The target is a DUF19 domain-containing protein from Candidatus Atelocyanobacterium thalassa, and the sequence used may represent just one of its domains. Its binding site is a largely helical surface with a few adjoining loop residues, and the binder is an antibody Fv. All structures and binding effects described here are computed estimates that have yet to be confirmed by experiment.

Target sequence: MILLKHKFNLLKVCIGSLIINLYIIPLNIYTNAQNSWNQYSVCINQLKKFEIEGEDAATACSDALIPKELSKCVSIIGNTTQINGNDSLRACFQVRRPVDLGNCVANIYQIFPSQTYINTNLDINKTNSLTLLDSCRSSLNPKLYSECVIATIKEVENITHIKAMSICLTAENMF

Starting design: VH: QVQLKQSGPGLVQPSQSLSITCTVSGFSLTDSAVHWVRQSPGKGLEWLGVIFWYGETYYNTPFTSRLSINKDNSKSQVFFKMNSLQSNDTAIYYCARGGFGPFAPLDYWGQGTLVTVSA VL: DILLTQSPVILSVSPGERVSFSCRASQSVRHFLHWYQQRTNGSPRLLIKYADESADGIPSRFSGSGSGTDFTLSINSVESEDIADYYCQQTNQLPLTFGAGTKLELK

Here is the predicted structure of the unmutated complex.
Amino acid sequence: MILLKHKFNLLKVCIGSLIINLYIIPLNIYTNAQNSWNQYSVCINQLKKFEIEGEDAATACSDALIPKELSKCVSIIGNTTQINGNDSLRACFQVRRPVDLGNCVANIYQIFPSQTYINTNLDINKTNSLTLLDSCRSSLNPKLYSECVIATIKEVENITHIKAMSICLTAENMF
Amino acid sequence: QVQLKQSGPGLVQPSQSLSITCTVSGFSLTDSAVHWVRQSPGKGLEWLGVIFWYGETYYNTPFTSRLSINKDNSKSQVFFKMNSLQSNDTAIYYCARGGFGPFAPLDYWGQGTLVTVSA
Amino acid sequence: DILLTQSPVILSVSPGERVSFSCRASQSVRHFLHWYQQRTNGSPRLLIKYADESADGIPSRFSGSGSGTDFTLSINSVESEDIADYYCQQTNQLPLTFGAGTKLELK
Repeated sequence: MILLKHKFNLLKVCIGSLIINLYIIPLNIYTNAQNSWNQYSVCINQLKKFEIEGEDAATACSDALIPKELSKCVSIIGNTTQINGNDSLRACFQVRRPVDLGNCVANIYQIFPSQTYINTNLDINKTNSLTLLDSCRSSLNPKLYSECVIATIKEVENITHIKAMSICLTAENMF
Repeated sequence: QVQLKQSGPGLVQPSQSLSITCTVSGFSLTDSAVHWVRQSPGKGLEWLGVIFWYGETYYNTPFTSRLSINKDNSKSQVFFKMNSLQSNDTAIYYCARGGFGPFAPLDYWGQGTLVTVSA
Repeated sequence: DILLTQSPVILSVSPGERVSFSCRASQSVRHFLHWYQQRTNGSPRLLIKYADESADGIPSRFSGSGSGTDFTLSINSVESEDIADYYCQQTNQLPLTFGAGTKLELK
């Protein structure tokens, strides 16, 4: 009886020390990680890189289903195209799968080399960018849509990019 | 596990052609661009040209008349050919992977091919 | 063509010191500025992409900052393996162009 009580008391002391150490470890980990991880801070900081005002970024990130995917969408477009950050944000915010939109825009844009978009008329470049954003946003399957547009431009002689985008979007609706 | 492996001759006679094959693994040429860059003491790192995943090529202006870049997607090979080499073409020639389009950085590089054009 | 000017030409530092590399573009390249490391007898290695994003597998001591025309690469605590040449490169427009490089050496 007495020997069993001493063993039980030693076990309680060991368990008590273990519990205290476990609480200390998680608190220290949380404190060290807090500045490097916060889904809203990551989202806002990523959006601000693309000339989006902080209040607009905060509003968009707070209203997003998954803030990290919203900012990823804008980042994909901002790193692969010359499309304006605010226009990209508007499109990315309007879709359920922002990363799929971002990839669609990036894929189609790449068949427009910088020399095709290097011109003296910024309004022409703006119109093409908005059309590309709208086409990928309207698509039911942006990945297949981008593959269709690229294939159509490569295989159909004398077709415009606007026409190829129209054909591939119309074909989606027939299925 | 992305790799770019270069082959081709290292010593070239003046006025001859240079051919280098870049064999890629760990990615598809249907998903990425391949760039060619050379490095020399006189001009440092100098971009020569690119072949995009969809097959179009762009060459730096000084090389447009004598540079040809082609690929075979099924063999995962990119072919670099430059004609009419002179002594100032002595350099290390690299192939490097770019992402989609001209805005992506060069994230993986071949081992380089030292090309010496004898005087 | 966009000219990239790197300074200084040589940086001599002791291990553990913080070091910064400068790159200036002759016109805006927005955030399409990238940094490469090249060790002796090695190929260039991508360190920083799009001005401030680390490439895969790059130690956290490397960081980038800047936009437009003025860019900085920083190493917050230099290690002996960081001895190399460092190049900036722009992808804002063709032709792609590189800086002349900055050599990092230990004292």

Numbering runs sequentially along each chain and follows no antibody scheme. Binder residues are labeled heavy or light, and all other residues belong to the target. At the start, light CDRs L1 and L2 gather around K49 and N79, while heavy CDRs H2 and H3 contact Q110, I111, I150 and the stretch from T80 to Q82. Each variant is built on the best design so far, the incumbent, and compared with it.

Light R30->S on the target: a predicted improvement. The CDR-L1 arginine only grazes Q82, and serine makes no lasting contact. The benefit may come from removing a long, charged side chain that has no good partner. This variant becomes the incumbent.

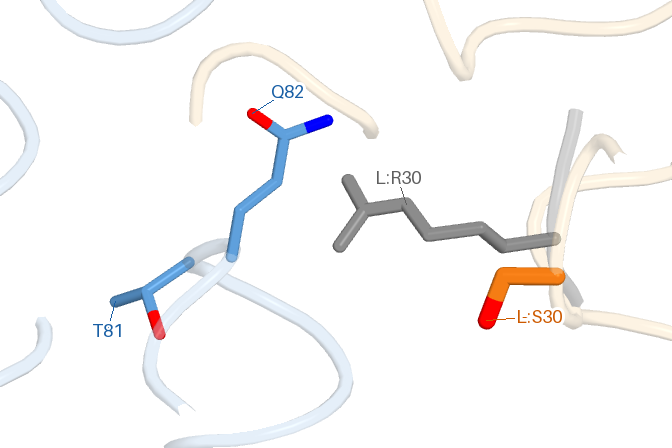
Light R30->S near T81 and Q82, with the old side chain in gray, the new one in orange and target residues in blue. These views use one predicted model apiece and draw its polar contacts as dashes; the text counts only contacts that most of the models share.

For the light Y50->N variant, the computed strength of binding shrinks. The CDR-L2 tyrosine packs against N79 and forms a hydrogen bond with K49 that involves the backbone, whereas asparagine only brushes these residues. It is probably too small to replace the ring's surface, and tyrosine stays.

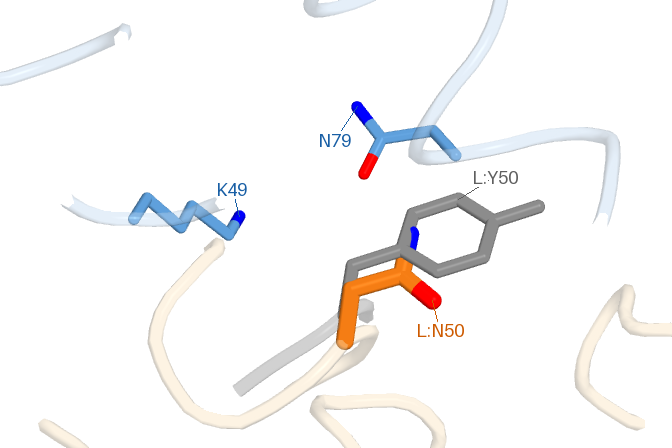
Light Y50->N beside K49 and N79.

Light L94->A is predicted to strengthen binding to the target. Leucine at this CDR-L3 position rests against I118, while alanine rests against Y117. A smaller side chain plausibly lets the loop settle beside the aromatic ring. The new incumbent carries this change along with light S30.

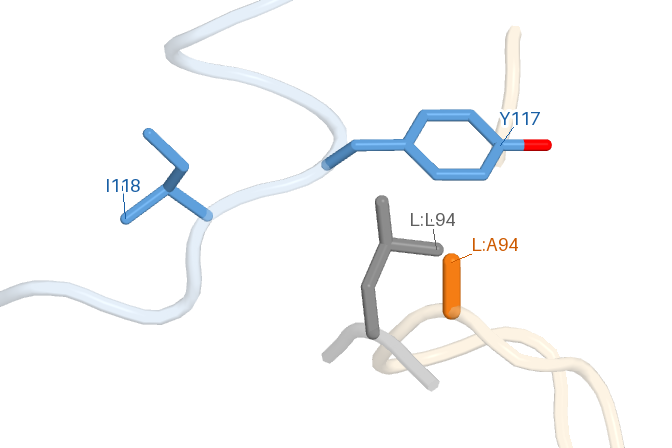
Light L94->A with Y117 and I118.

What is modeled next is light Q93->S, and it appears to leave binding unaffected. The CDR-L3 glutamine has no persistent partner, and serine comes to lie against T120. This small added contact brings no evident benefit, and the change is not kept.

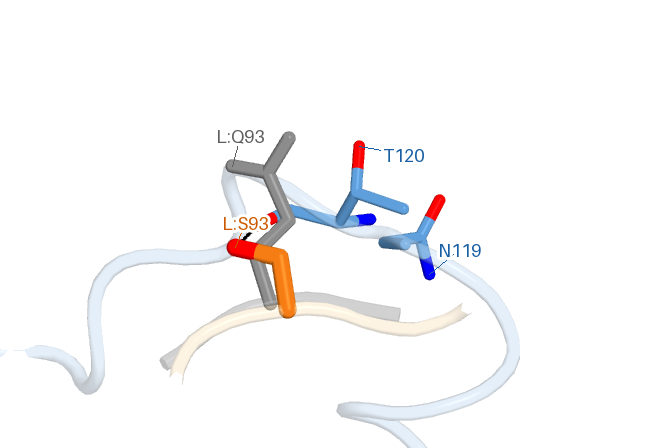
Light Q93->S near N119 and T120.

With heavy Y54->W, the resulting binder is expected to be about as tight as the incumbent. The larger CDR-H2 ring trades packing on P113 for packing on Q110, and light A94 gains a main-chain hydrogen bond with T116. These shifts may offset one another, and tyrosine is retained.

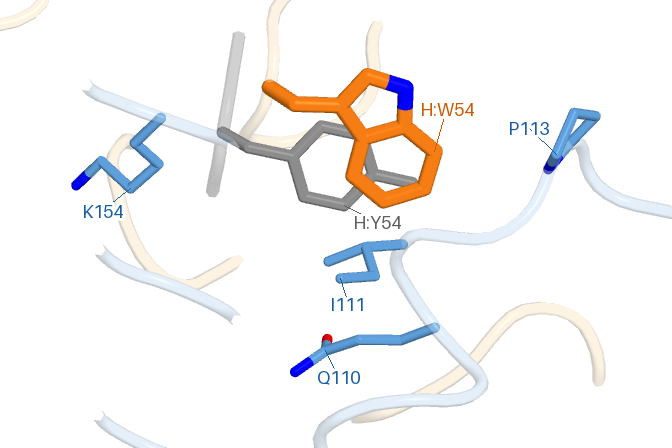
Heavy Y54->W among Q110, I111, P113 and K154.

The heavy F100->A variant's predicted affinity for the target is maintained. In CDR-H3, phenylalanine lies against T80, A106, N107 and Q110, and alanine keeps only the Q110 contact. The ring thus seems to contribute little, perhaps because its neighbors are mostly polar. The incumbent stands.

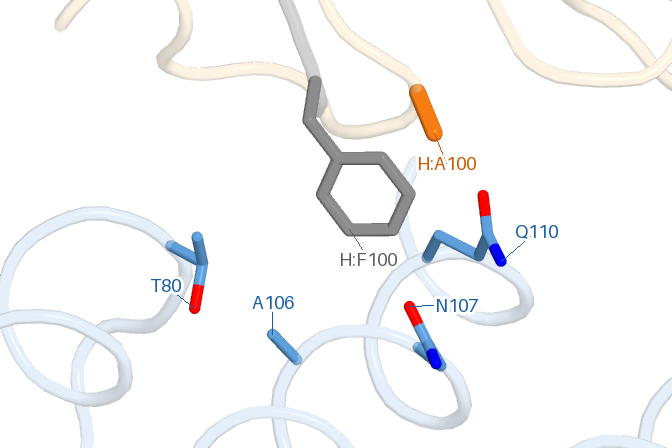
Heavy F100->A facing T80, A106, N107 and Q110.

Heavy F100->L on the target: a probable wash in the model. Leucine gives up the phenylalanine's packing and only skims Q110. Elsewhere, heavy Y54 leaves P113 and heavy F103 leaves T116. As with alanine, the result suggests that hydrophobic bulk matters little here, and the change is dropped.

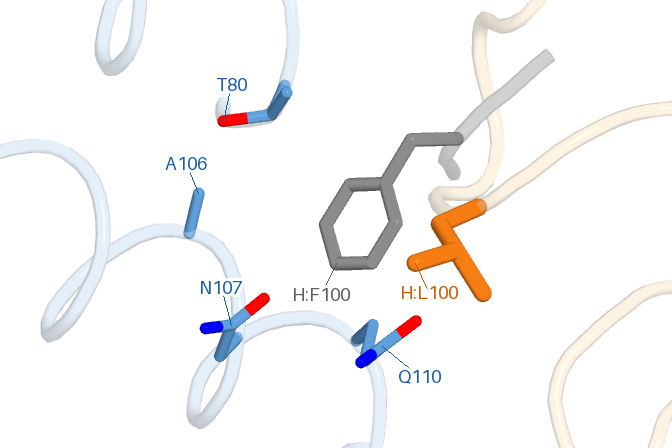
Heavy F100->L facing T80, A106, N107 and Q110.

For the heavy E56->Y variant, the modeled strength of binding persists. The CDR-H2 glutamate has no stable contact in the incumbent, while tyrosine reaches I118. Aromatic packing on an aliphatic side chain is chemically reasonable, but it yields no clear gain, so glutamate remains.

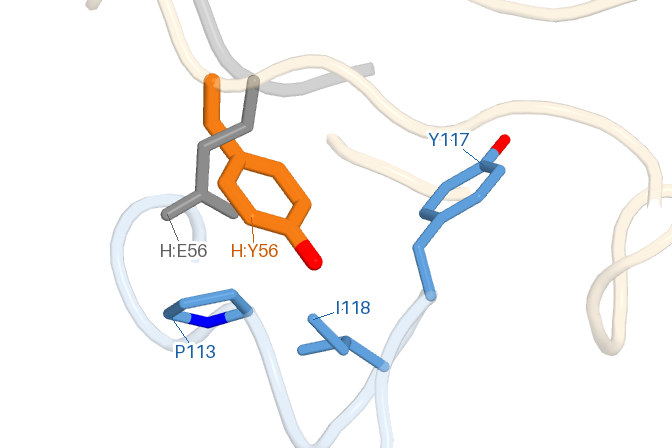
Heavy E56->Y near P113, Y117 and I118.

Heavy Y58->H leaves predicted binding essentially unchanged. The CDR-H2 tyrosine makes glancing contact with P113 and S114, and histidine packs against Y117 instead. Either ring seems acceptable at this position, and the incumbent is kept.

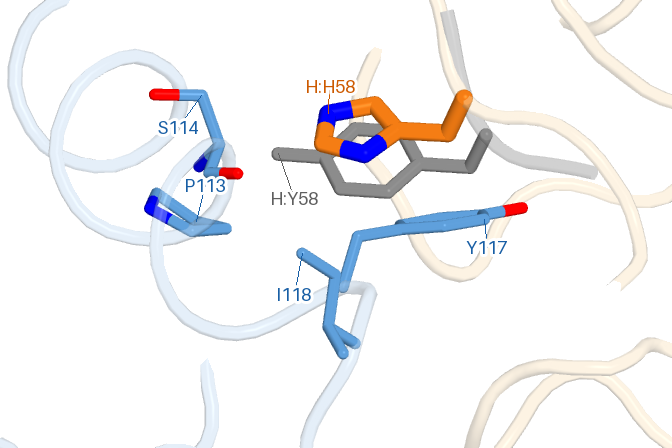
Heavy Y58->H with P113, S114, Y117 and I118.

The change modeled in this case is heavy F52->P, and it appears to have little effect on binding. Both residues pack against Y117 from CDR-H2, so proline's compact ring may stand in for the aromatic one. Heavy W53 gains contact with I150, while heavy Y54 loses P113 and heavy F103 loses T116. Phenylalanine stays.

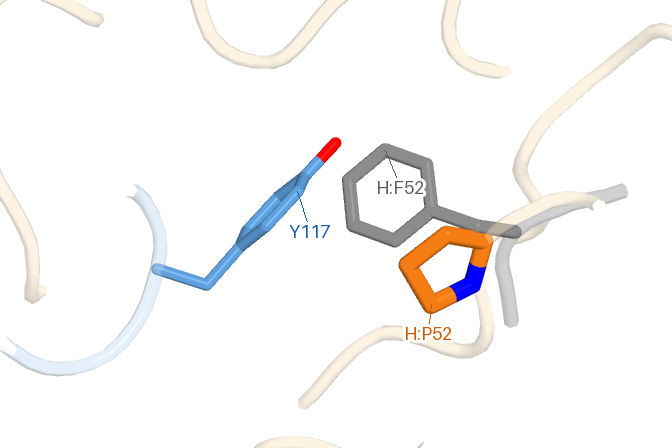
Heavy F52->P beside Y117.

When heavy E56->D is evaluated, the computed binder is about as tight as the incumbent. The shorter acid just reaches S114, where glutamate has no settled partner, and heavy W53 loses its packing on K154. Together with the tyrosine variant, this suggests a tolerant position in this incumbent. The change is not adopted.

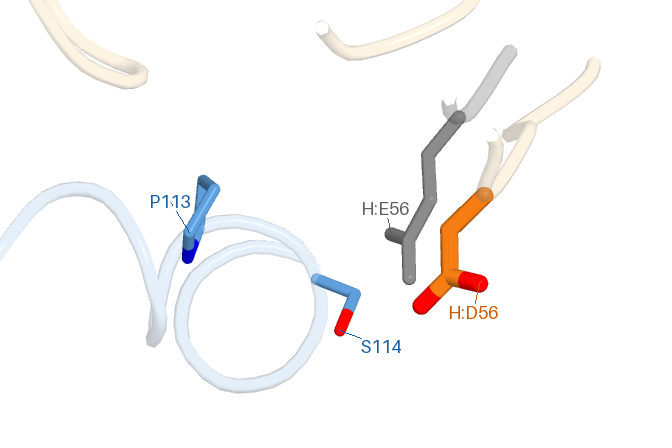
Heavy E56->D near P113 and S114.

The light A94->G variant's expected affinity holds level. Glycine gives up alanine's packing on Y117 but forms a main-chain hydrogen bond with T116. Heavy P102 also gains a backbone hydrogen bond to Y117, while heavy Y54 loses P113. Small size may be what matters, since glycine matches alanine and alanine outperforms leucine. Alanine is retained.

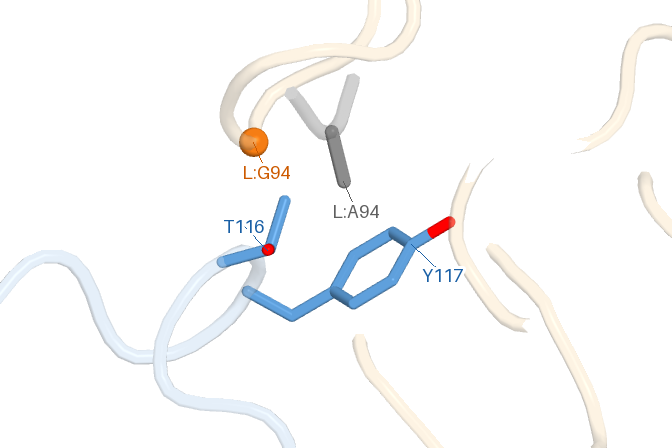
Light A94->G beside T116 and Y117.

Light H31->Q on the target: a large predicted impairment. The CDR-L1 histidine packs against K49 and F50 and forms hydrogen bonds with N79 and the G78 backbone. Glutamine preserves the F50 and G78 contacts but loses those with K49 and N79. The light Y50 hydrogen bond and light E53 salt bridge to K49 disappear as well. The rigid imidazole probably organizes this polar network in a way that a flexible amide cannot, and histidine stays.

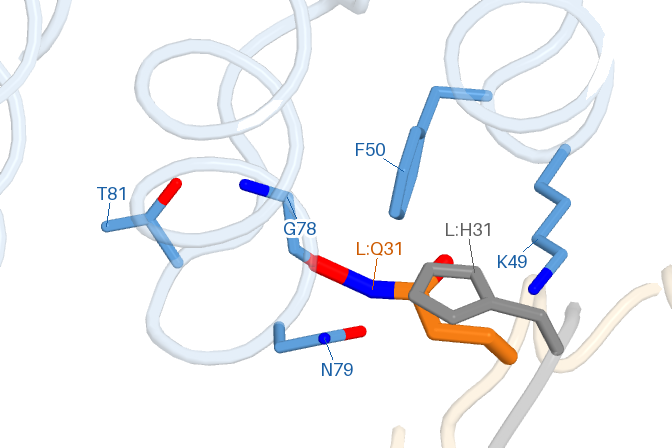
Light H31->Q among K49, F50, G78, N79 and T81.

For the heavy P102->I variant, the predicted strength of binding falls. Isoleucine keeps the proline's packing on T116 and adds Y117, but heavy Y54 loses P113, heavy F103 loses T116 and light H31 loses its packing on K49. Proline may hold CDR-H3 in a shape that serves the wider interface, and it is kept.

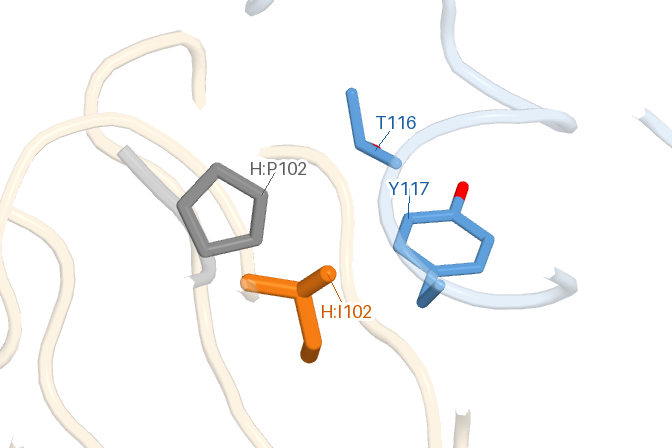
Heavy P102->I with T116 and Y117.

Heavy G101->L greatly weakens modeled binding to the target. The CDR-H3 glycine lightly touches Q110, and the leucine variant cannot be placed on the target with confidence, so its contacts are unknown. There may be no room for the side chain, or the loop may need backbone angles that favor glycine. The incumbent stands.

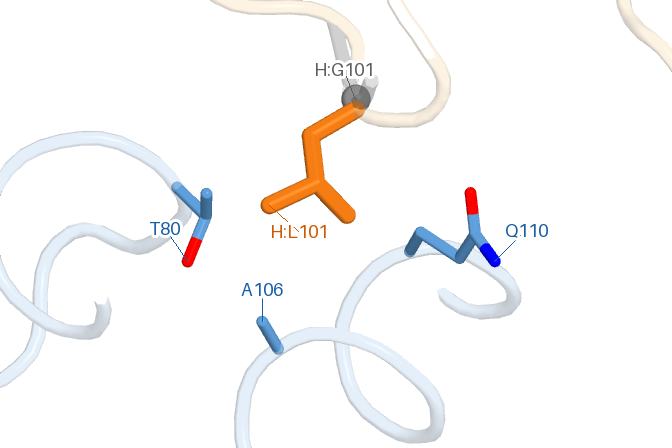
Heavy G101->L laid onto the earlier design's pose, with T80, A106 and Q110.

What is modeled here is heavy F100->K, and it appears to enhance binding. Lysine gives up the ring's contacts with T80 and A106, keeps packing on Q110 and forms a hydrogen bond with N107. CDR-H2 shifts too: heavy W53 gains a hydrogen bond to the Q110 backbone, heavy Y54 meets I150 and heavy E56 meets F112. In exchange, heavy W53 leaves I111 and K154, and heavy Y54 leaves P113. Because phenylalanine, alanine and leucine perform alike, the gain plausibly reflects a long hydrogen-bond donor suited to this amide-rich patch. This variant becomes the incumbent.

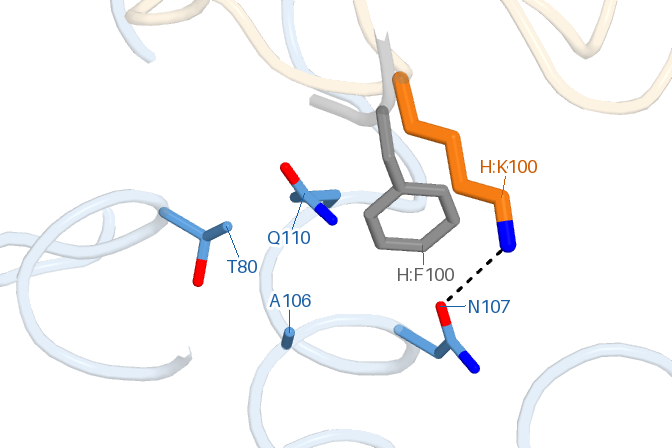
Heavy F100->K facing T80, A106, N107 and Q110.

With heavy F52->L, the result is a looser predicted binder than the incumbent. Phenylalanine now spans P113, S114 and Y117, whereas leucine reaches only Y117. Heavy H35 and heavy V50 gain contact with Y117, and heavy W53 returns to I111. However, the heavy W53 hydrogen bond to Q110 is lost, along with heavy Y54 on I150 and heavy E56 on F112. Since proline is tolerated in the earlier incumbent, the ring may matter specifically for the CDR-H2 arrangement that accompanies heavy K100. Phenylalanine stays.

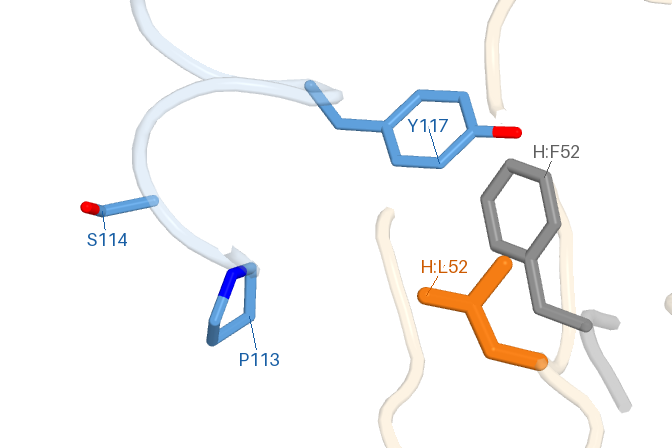
Heavy F52->L with P113, S114 and Y117.

The best design overall is light R30->S + light L94->A + heavy F100->K. It is predicted to bind far better than the starting design, and its interface is modeled with confidence.

Final design: VH: QVQLKQSGPGLVQPSQSLSITCTVSGFSLTDSAVHWVRQSPGKGLEWLGVIFWYGETYYNTPFTSRLSINKDNSKSQVFFKMNSLQSNDTAIYYCARGGKGPFAPLDYWGQGTLVTVSA VL: DILLTQSPVILSVSPGERVSFSCRASQSVSHFLHWYQQRTNGSPRLLIKYADESADGIPSRFSGSGSGTDFTLSINSVESEDIADYYCQQTNQAPLTFGAGTKLELK

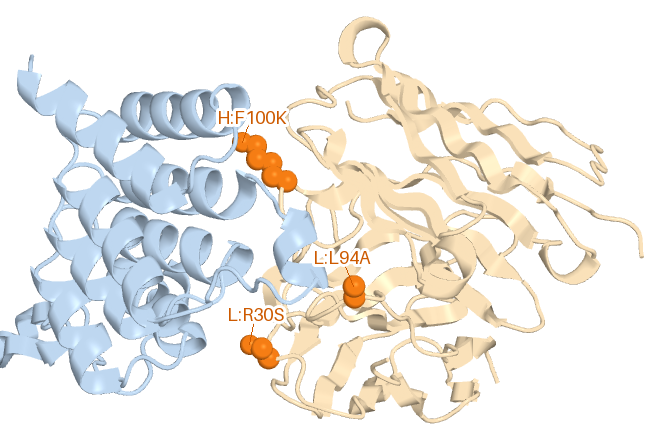
The final complex, with the target in pale blue, the binder in pale orange and side chains that differ from the start as orange spheres.

Against this target, the predictions favor an intact light-chain network around K49 and N79. It calls for histidine at light 31 and a large ring at light 50, where glutamine and asparagine, respectively, lower predicted binding. Light D52 and light E53 supply salt bridges to K49, although neither is varied. At N107 and Q110, the predictions favor a long polar donor, lysine at heavy 100, over hydrophobic residues. It is followed by heavy G101 and heavy P102, where branched aliphatic replacements are best avoided. Heavy F103, also untested, covers T80 to Q82 and T116.

The surface from P113 to Y117 is met by the rings of heavy W47, heavy F52, heavy Y58 and heavy P102, and phenylalanine is preferred to leucine at heavy 52 once heavy K100 is present. Small residues are favored at light 94, beside Y117, and at light 30. The changes tried at light 93 and heavy 54, 56 and 58 make little computed difference, though all precede heavy K100, with which heavy E56 forms hydrogen bonds to S114. Overall, the predictions favor well-placed polar partners and preserved loop shape over added hydrophobic bulk.